# Substitutions in a minibinder against YtfE

The target is the iron-sulfur cluster repair protein YtfE from Lachnospiraceae.

Target sequence: MITTEMINKLKAKIEKQEEAQKMTVEEIIDDIIKSHHEKERRAMDAILEKIKEYESKKKVVDDEKLMGIFGTFRRMSVELARHFEKEEYEVFPIMKAGENSQDLFMKISELEDEHGKTEGYIADITKDSEFFSYKEKDKKLMGIYEKMKALFVDISEHEGKEDGVLFPKFEV

Starting binder sequence: MSMKELAKSIIERLKGRVDPELFEVLELVAKFTGSSPADEFFEDVEDILKETDDDDELQERIEAAYMEYDSRVFGR

Modelled complex:
Amino acid sequence: MITTEMINKLKAKIEKQEEAQKMTVEEIIDDIIKSHHEKERRAMDAILEKIKEYESKKKVVDDEKLMGIFGTFRRMSVELARHFEKEEYEVFPIMKAGENSQDLFMKISELEDEHGKTEGYIADITKDSEFFSYKEKDKKLMGIYEKMKALFVDISEHEGKEDGVLFPKFEV
Amino acid sequence: MSMKELAKSIIERLKGRVDPELFEVLELVAKFTGSSPADEFFEDVEDILKETDDDDELQERIEAAYMEYDSRVFGR
Repeated sequence: MITTEMINKLKAKIEKQEEAQKMTVEEIIDDIIKSHHEKERRAMDAILEKIKEYESKKKVVDDEKLMGIFGTFRRMSVELARHFEKEEYEVFPIMKAGENSQDLFMKISELEDEHGKTEGYIADITKDSEFFSYKEKDKKLMGIYEKMKALFVDISEHEGKEDGVLFPKFEV
Repeated sequence: MSMKELAKSIIERLKGRVDPELFEVLELVAKFTGSSPADEFFEDVEDILKETDDDDELQERIEAAYMEYDSRVFGR
């Protein structure tokens, strides 16, 4: 059943994207770094630490489903961290300088492909965790799932600003 | 046909056939066409429309499709 809360979440998401549409390239990039990259780095580190702590007390190797969930998250974290570095050190500076070149278009295409891979990892984790309910009586695991869900929401907002607002400013 | 055009077509075809809350959701999600979650949502709805003409079945299945979108985007 569709609830008022669901509709309000969509309206809030629309408002955030409309505000981003009014920003300059430099303002959007600064917002993405401060509001998403920094926060997501900290969230990934915190989740990885909680996973290590969980594994130190449980034989996760005997649970192939949970081993897969944590493995996918580790892979996503490594790739997302590299993705942030590429954006911050290679692509965003070119965008701030106002370059509009074939090299920039190729770099944007690579970034969009990487967003698709990240969404694939998120989908895999969501499916394999049975929508974050697998072993629901394990409170420590549920805490890890809650942190993952919060991160994935932020990634969705983050990618919306890049794919829906920033990157289109550089199309031919 | 672009995803924006597909979403617009879907919304026109569902007018008056689903509850007002679900219809509003369709209109709001359409503002995010071009993103993977929104595009997959509308592709799923198009498949549902090809499979049934029953309004009650449409309501239930499209709600289920939205719950997948909501979980993926908002972490439900």

All structures and binding effects here are computed, and would need experiments to confirm them.

1. From what the model says, isoleucine in place of Val25 together with tryptophan in place of Phe32 likely diminishes binding. In the binder's second helix, Val25 lies against target Ile2 and Leu10, and Phe32 against target Lys13, Ile14 and Gln17. Larger side chains may crowd these sites, but the mutant cannot be placed reliably on the target, so its contacts are unknown. The starting design remains the parent sequence.

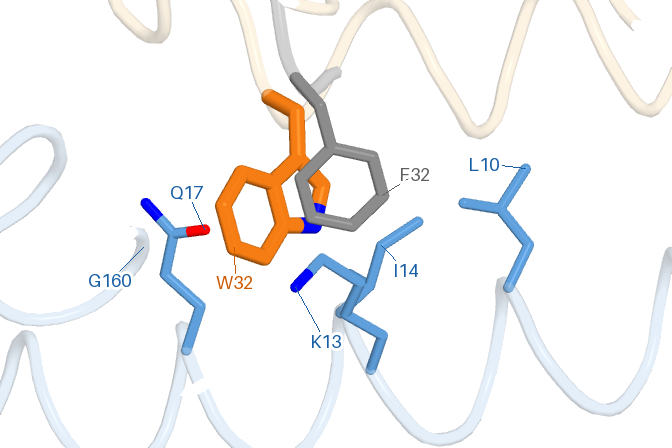
Tryptophan in place of Phe32, with the old side chain gray, the new one orange, and target residues including Lys13, Ile14 and Gln17 blue. Throughout, dashed lines are the polar contacts of just the one model drawn; only those that persist from model to model count as bonds in the text.

2. What tryptophans in place of both Phe32 and Tyr69 produce is weaker predicted binding. Trp32 hydrogen-bonds to target Gln17 and still meets Lys13, but gives up Ile14. In the fourth helix, Trp69 rests on target Leu10, which the tyrosine only grazed. Contacts with target Met6 and Ile7 are lost elsewhere, suggesting that the bulkier rings shift the fit. Neither substitution is kept.

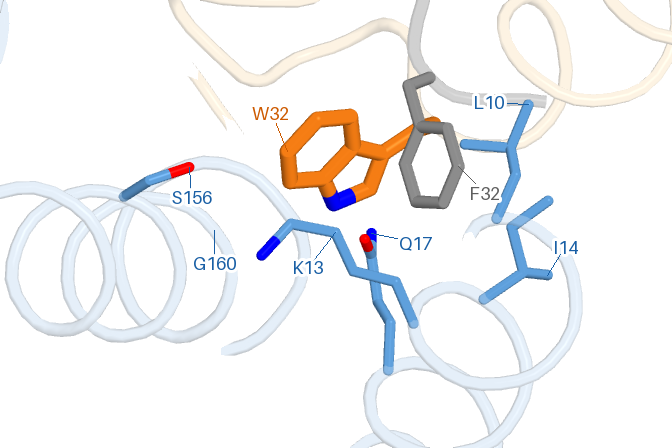
Tryptophan in place of Phe32, beside target Leu10, Lys13, Ile14 and Gln17.

3. The binder with phenylalanine in place of Ser71 is predicted to be a far stronger hit than the parent sequence. The serine, in the fourth helix, has no lasting contact with the target, whereas the ring reaches target Thr126, Phe131 and Phe132. Covering this largely aromatic patch probably explains the gain. Binder Asp70 also gains a salt bridge to target Lys9, and binder Pro37 meets target Glu119. This mutant becomes the parent sequence.

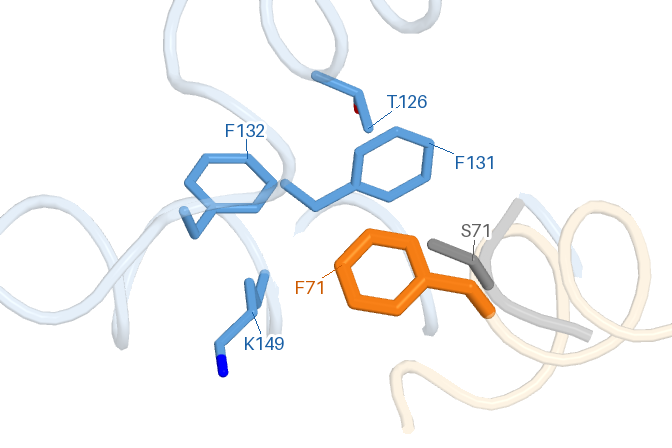
Phenylalanine in place of Ser71, with target Thr126, Phe131, Phe132 and Lys149.

4. In the presence of isoleucines in place of Leu22 and Gly75, predicted binding appears greatly diminished. Position 22 keeps its contact with target Ile2, and Ile75, in the terminal loop, reaches target Phe152. However, the salt bridge to target Lys9 disappears, and binder Ser36 and Arg72 no longer rest on target Glu119 and Ile122, respectively. The loop may need glycine's flexibility, though the substitutions are not tested separately. Both are dropped.

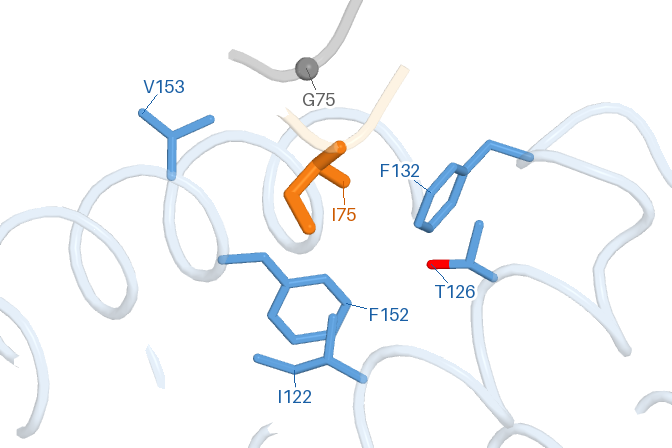
Isoleucine in place of Gly75, near target Ile122, Phe152 and Val153.

5. In the mutant with proline in place of Ser36 and arginine in place of Met67, the binder's modelled hold on the target is stronger. Pro36 keeps the serine's contact with target Glu119 and adds His115. Arg67 largely leaves target Met1 and Met6, while binder Glu63 settles against that Met1. Proline often suits the start of a helix and may steady the third helix here, but either substitution could be responsible. Both are carried forward.

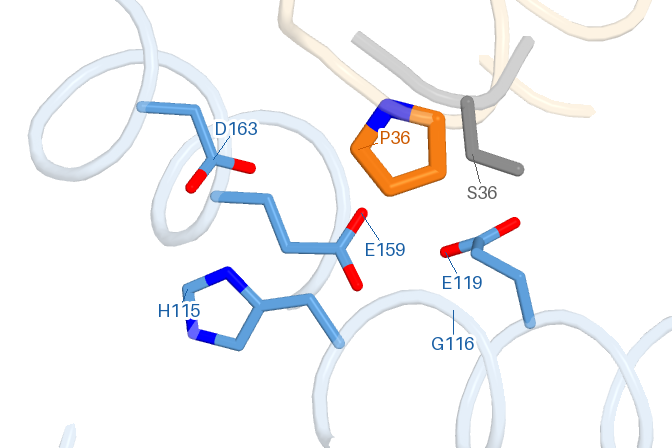
Proline in place of Ser36, near target His115, Gly116 and Glu119.

6. From what the model says, arginine in place of Pro37 likely diminishes binding sharply. The proline simply leans on target Glu119; the arginine adds a salt bridge to it, touches target Ser156 and hydrogen-bonds to the backbone of target Phe152. Binder Arg72, though, loses its own bond to that backbone and its contact with target Ile122. The arginines may be competing for one site. Pro37 stays.

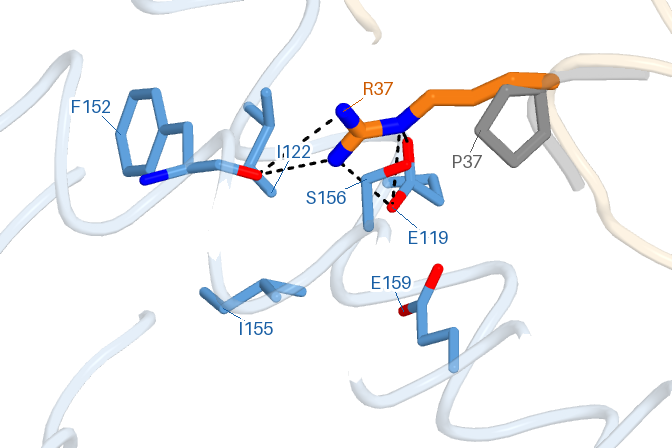
Arginine in place of Pro37, with target Glu119, Ile122, Phe152 and Ser156.

7. What leucine in place of Arg72 produces is much weaker computed binding. From the fourth helix, the arginine forms a salt bridge with target Glu119, lies along Ile122 and Phe152, and hydrogen-bonds to the latter's backbone. Leucine is shorter and uncharged and only skims these residues, so it seems to give up the polar interactions without gaining a snug nonpolar fit. The parent sequence is unchanged.

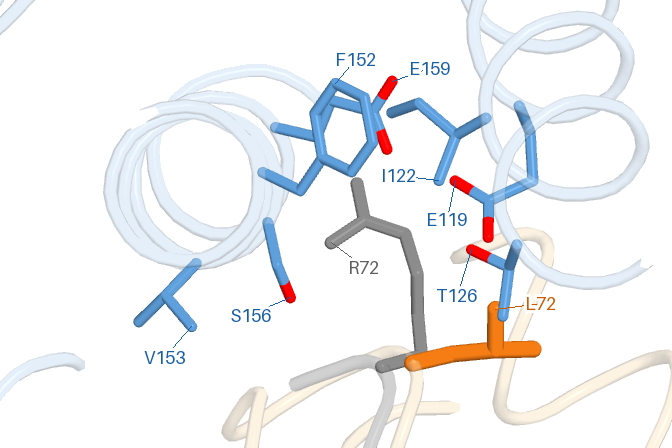
Leucine in place of Arg72, near target Glu119, Ile122 and Phe152.

8. The binder with aspartate in place of Leu22 and leucine in place of Phe74 is a far weaker predicted hit than the parent sequence. Asp22 still meets target Ile2, but sets a charge against a nonpolar side chain. Leu74 retains the ring's contacts with target Lys9, Leu10 and Lys13 and adds a backbone hydrogen bond to Lys9. Yet the salt bridge to that lysine breaks, and binder Val25 and Val29 leave target Leu10, suggesting a loosened hydrophobic core. Neither substitution is retained.

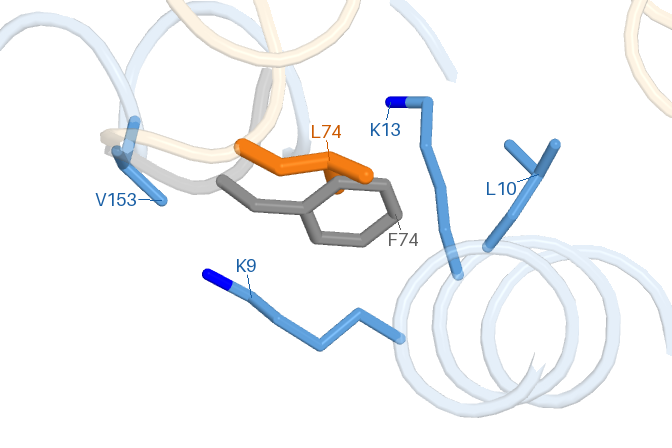
Leucine in place of Phe74, beside target Lys9, Leu10 and Lys13.

9. With phenylalanine in place of Leu22 and leucine in place of Tyr66, modelled binding appears greatly diminished. Both original residues contact target Ile2, and the tyrosine also covers target Met6 and Leu10. No dependable arrangement of the complex emerges for this mutant, so a disrupted fit around those residues is only a guess. The parent sequence stands.

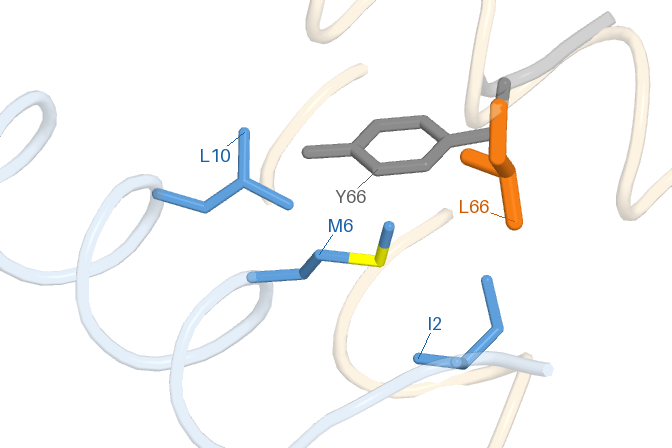
Leucine in place of Tyr66, overlaid on the parent's pose with target Ile2, Met6 and Leu10.

10. In the mutant with arginine in place of Lys50 and leucine in place of Glu68, the binder's predicted hold is stronger. Position 50, in the third helix, makes no stable target contact with either residue. Glu68 makes none either, but Leu68 reaches target Phe131, in the patch already occupied by binder Phe71. Wider nonpolar coverage is a plausible cause, although an indirect effect of Arg50 cannot be excluded. Both enter the parent sequence.

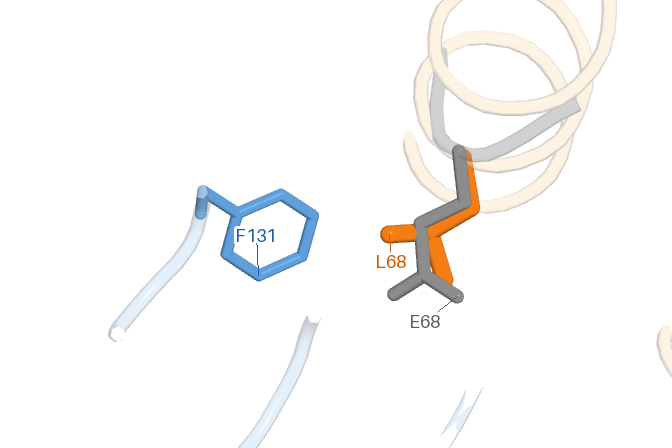
Leucine in place of Glu68, beside target Phe131.

11. From what the model says, combining glutamate in place of Asp70, isoleucine in place of Phe71 and leucine in place of Arg72 likely diminishes binding greatly. Glu70 preserves the salt bridge to target Lys9. Ile71 keeps target Phe131 and Phe132 but loses Thr126, and Leu72 again forfeits the polar bonds to target Glu119 and Phe152. Leu72 is already costly alone in mutant 7, so the other substitutions are hard to judge. None is kept.

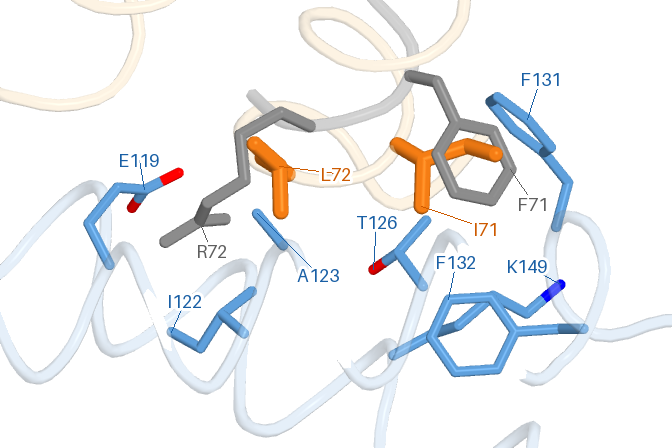
Leucine in place of Arg72 and isoleucine in place of Phe71, with target Glu119, Thr126, Phe131 and Phe132.

12. What phenylalanine in place of Val25, isoleucine in place of Tyr66 and valine in place of Arg67 produce together is weaker predicted binding. Phe25 keeps target Leu10 and trades Ile2 for Met6 and Ile7. Ile66 retains only target Ile2 among the tyrosine's partners, and Val67 lacks even the arginine's glancing contacts. Binder Leu22 and Glu63 also lose target Ile2, so the relocated ring appears not to reproduce the original fit. The mutant is set aside.

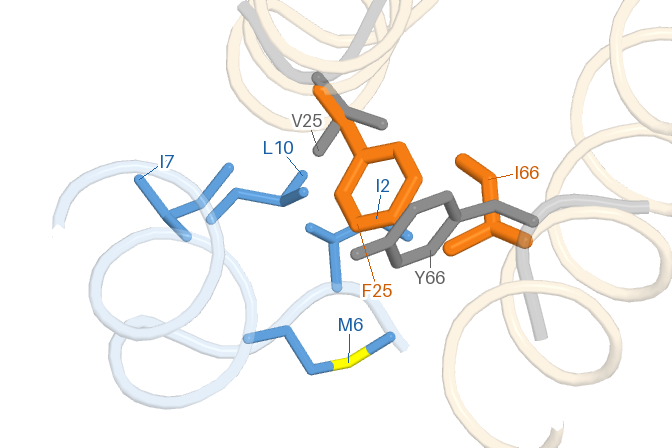
Phenylalanine in place of Val25 and isoleucine in place of Tyr66, with target Ile2, Met6, Ile7 and Leu10.

13. The binder with tryptophan in place of Val25 and glutamate in place of Phe32 is expected to be a much weaker hit than the parent sequence. Glu32 keeps the ring's partners, forming a salt bridge with target Lys13 and a hydrogen bond with Gln17 while touching Ile14. Trp25 lies on target Ile2, Met6 and Ile7, but both it and binder Val29 lose target Leu10. The new polar bonds probably cannot repay the lost nonpolar burial. Both substitutions are discarded.

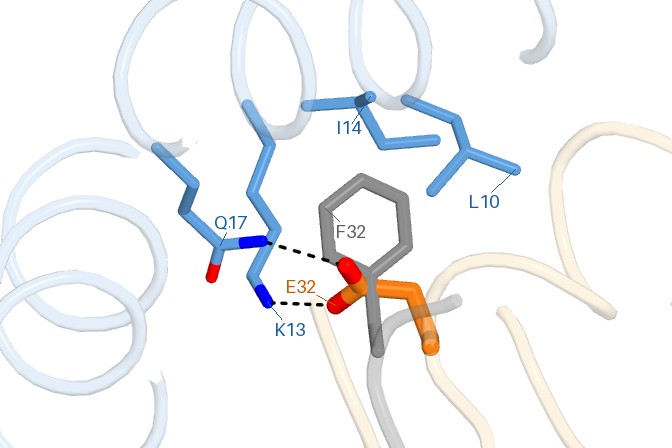
Glutamate in place of Phe32, near target Lys13, Ile14 and Gln17.

14. In the presence of alanines in place of Leu28 and Val73 and leucine in place of Glu63, computed binding appears much diminished. Leu28 spans target Leu10, Lys11 and Ile14, whereas alanine reaches only Leu10. Ala73 loses target Lys13, and the Leu63 side chain cannot hydrogen-bond to the backbone of target Met1. The salt bridge from binder Glu24 to target Lys11 also goes. Any of these losses may contribute, and the parent sequence is retained.

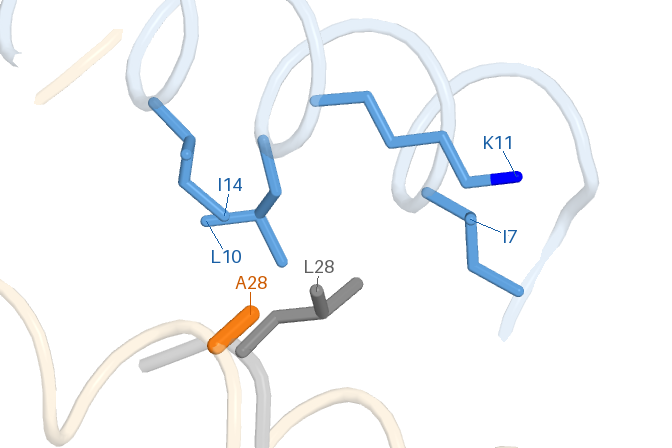
Alanine in place of Leu28, with target Ile7, Leu10, Lys11 and Ile14.

15. In the mutant with glycine in place of Pro36 and histidine in place of Arg72, the binder's modelled hold is far weaker. Gly36 only brushes target Glu119, on which the proline rested, and may loosen the start of the helix. His72 still touches target Ile122, but offers Glu119 a hydrogen bond instead of a salt bridge and loses target Phe152. Both changes plausibly weaken the same region, and neither is adopted.

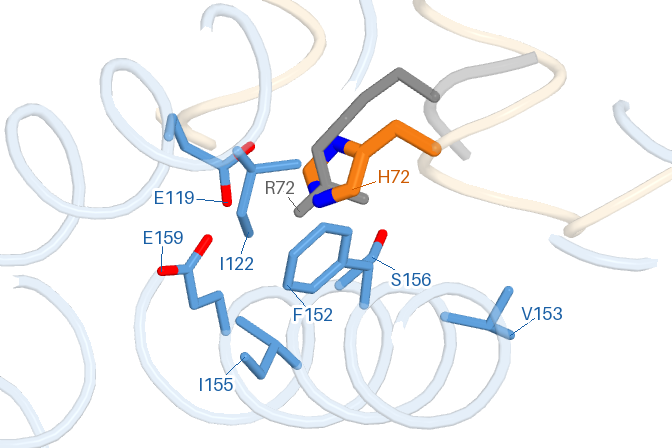
Histidine in place of Arg72, near target Glu119, Ile122 and Phe152.

16. From what the model says, isoleucine in place of Arg72 likely diminishes binding. The links to target Glu119 and Phe152 vanish, but Ile72 nestles against target Ile122 and Ala123. Binder Pro36, Leu68 and Tyr69 gain contacts with target Gly116, Thr126 and Leu10, respectively. This closer fit may explain why the penalty is smaller than with leucine. The parent sequence keeps its arginine.

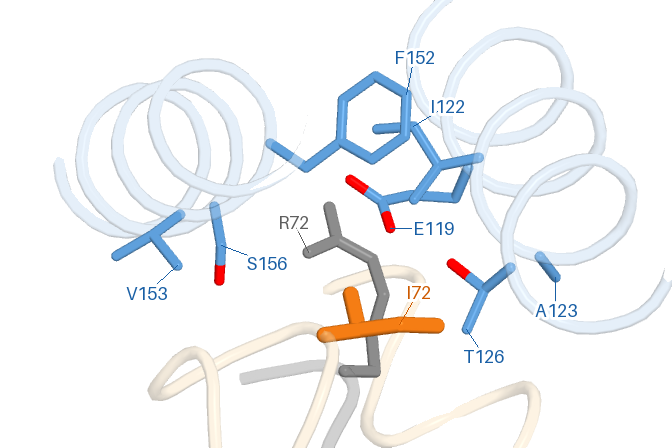
Isoleucine in place of Arg72, with target Glu119, Ile122, Ala123 and Phe152.

17. What alanine in place of Glu21, threonine in place of Leu22 and tyrosine in place of Phe32 produce is weaker modelled binding. Tyr32 keeps the phenylalanine's contacts and adds hydrogen bonds to the backbone of target Lys13 and Ile14. However, Ala21 loses target Ile7, Thr22 scarcely reaches target Ile2, and binder Val29 parts from target Leu10. The thinner packing may outweigh the added bonds. None of the substitutions is carried forward.

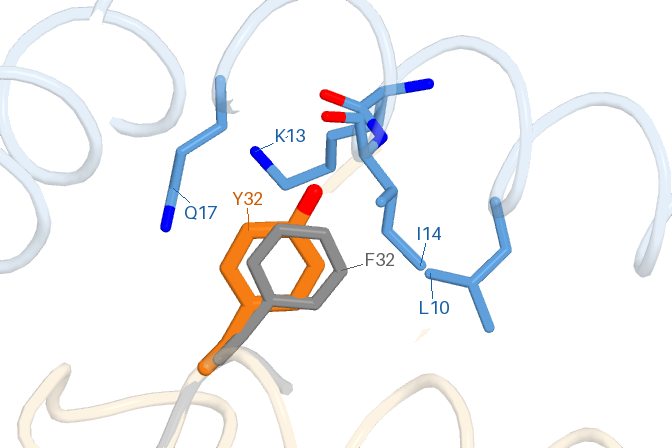
Tyrosine in place of Phe32, beside target Leu10, Lys13, Ile14 and Gln17.

18. The binder with glutamine in place of Ser35, serine in place of Glu40 and isoleucine in place of Arg72 is a stronger predicted hit than the parent sequence. Ser35, in a loop, only grazed target Asp163, whereas Gln35 hydrogen-bonds to target Gln17. Glu40 had no persistent contact; Ser40 just reaches target Glu119, and removing the negative charge may ease repulsion there. Ile72 trades the arginine's polar bonds for the same nonpolar contacts as in mutant 16. Since it is unfavorable alone, the reversal points to Gln35, Ser40 or both. All three are kept.

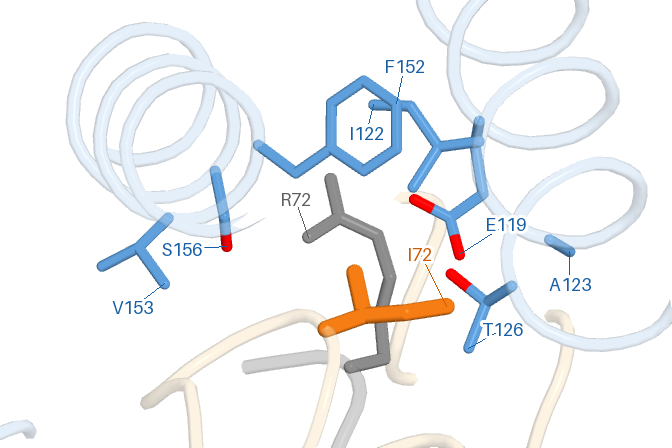
Isoleucine in place of Arg72, with target Glu119, Ile122, Ala123 and Thr126.

Mutant 18 is the best design overall, with much stronger predicted binding than the start and a confidently modelled interface. It carries Gln35, Pro36, Ser40, Arg50, Arg67, Leu68, Phe71 and Ile72.

Final binder sequence: MSMKELAKSIIERLKGRVDPELFEVLELVAKFTGQPPADSFFEDVEDILRETDDDDELQERIEAAYRLYDFIVFGR

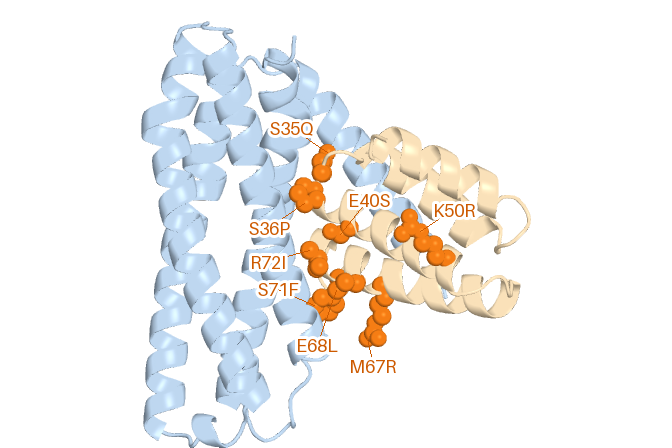
The final complex, with the target pale blue, the binder pale orange and side chains that differ from the start as orange spheres.

The predictions favor a binder that covers two largely nonpolar surfaces of the target. Along target Ile2, Met6, Ile7, Leu10 and Ile14, they favor the original set: aliphatic side chains at binder positions 22, 25, 28 and 29, and aromatic rings at 32, 66 and 74. Every mutant that alters this set fares worse, although each carries several substitutions. At target Thr126, Phe131 and Phe132, they favor phenylalanine at binder position 71, the clearest single gain, probably helped by leucine at 68.

Around these surfaces, the favored design has binder Glu24 and Asp70 paired with target Lys11 and Lys9, binder Gln35 and Glu63 as hydrogen-bond partners, and prolines at 36 and 37 against target Glu119. Binder position 72 depends on its context: arginine is preferred to each single replacement tried, but isoleucine serves well alongside Gln35 and Ser40. The predictions argue against leucine at 72, arginine at 37 alongside Arg72 and, less certainly, larger side chains at 25 or new polar bonds that come at the cost of packing around target Leu10.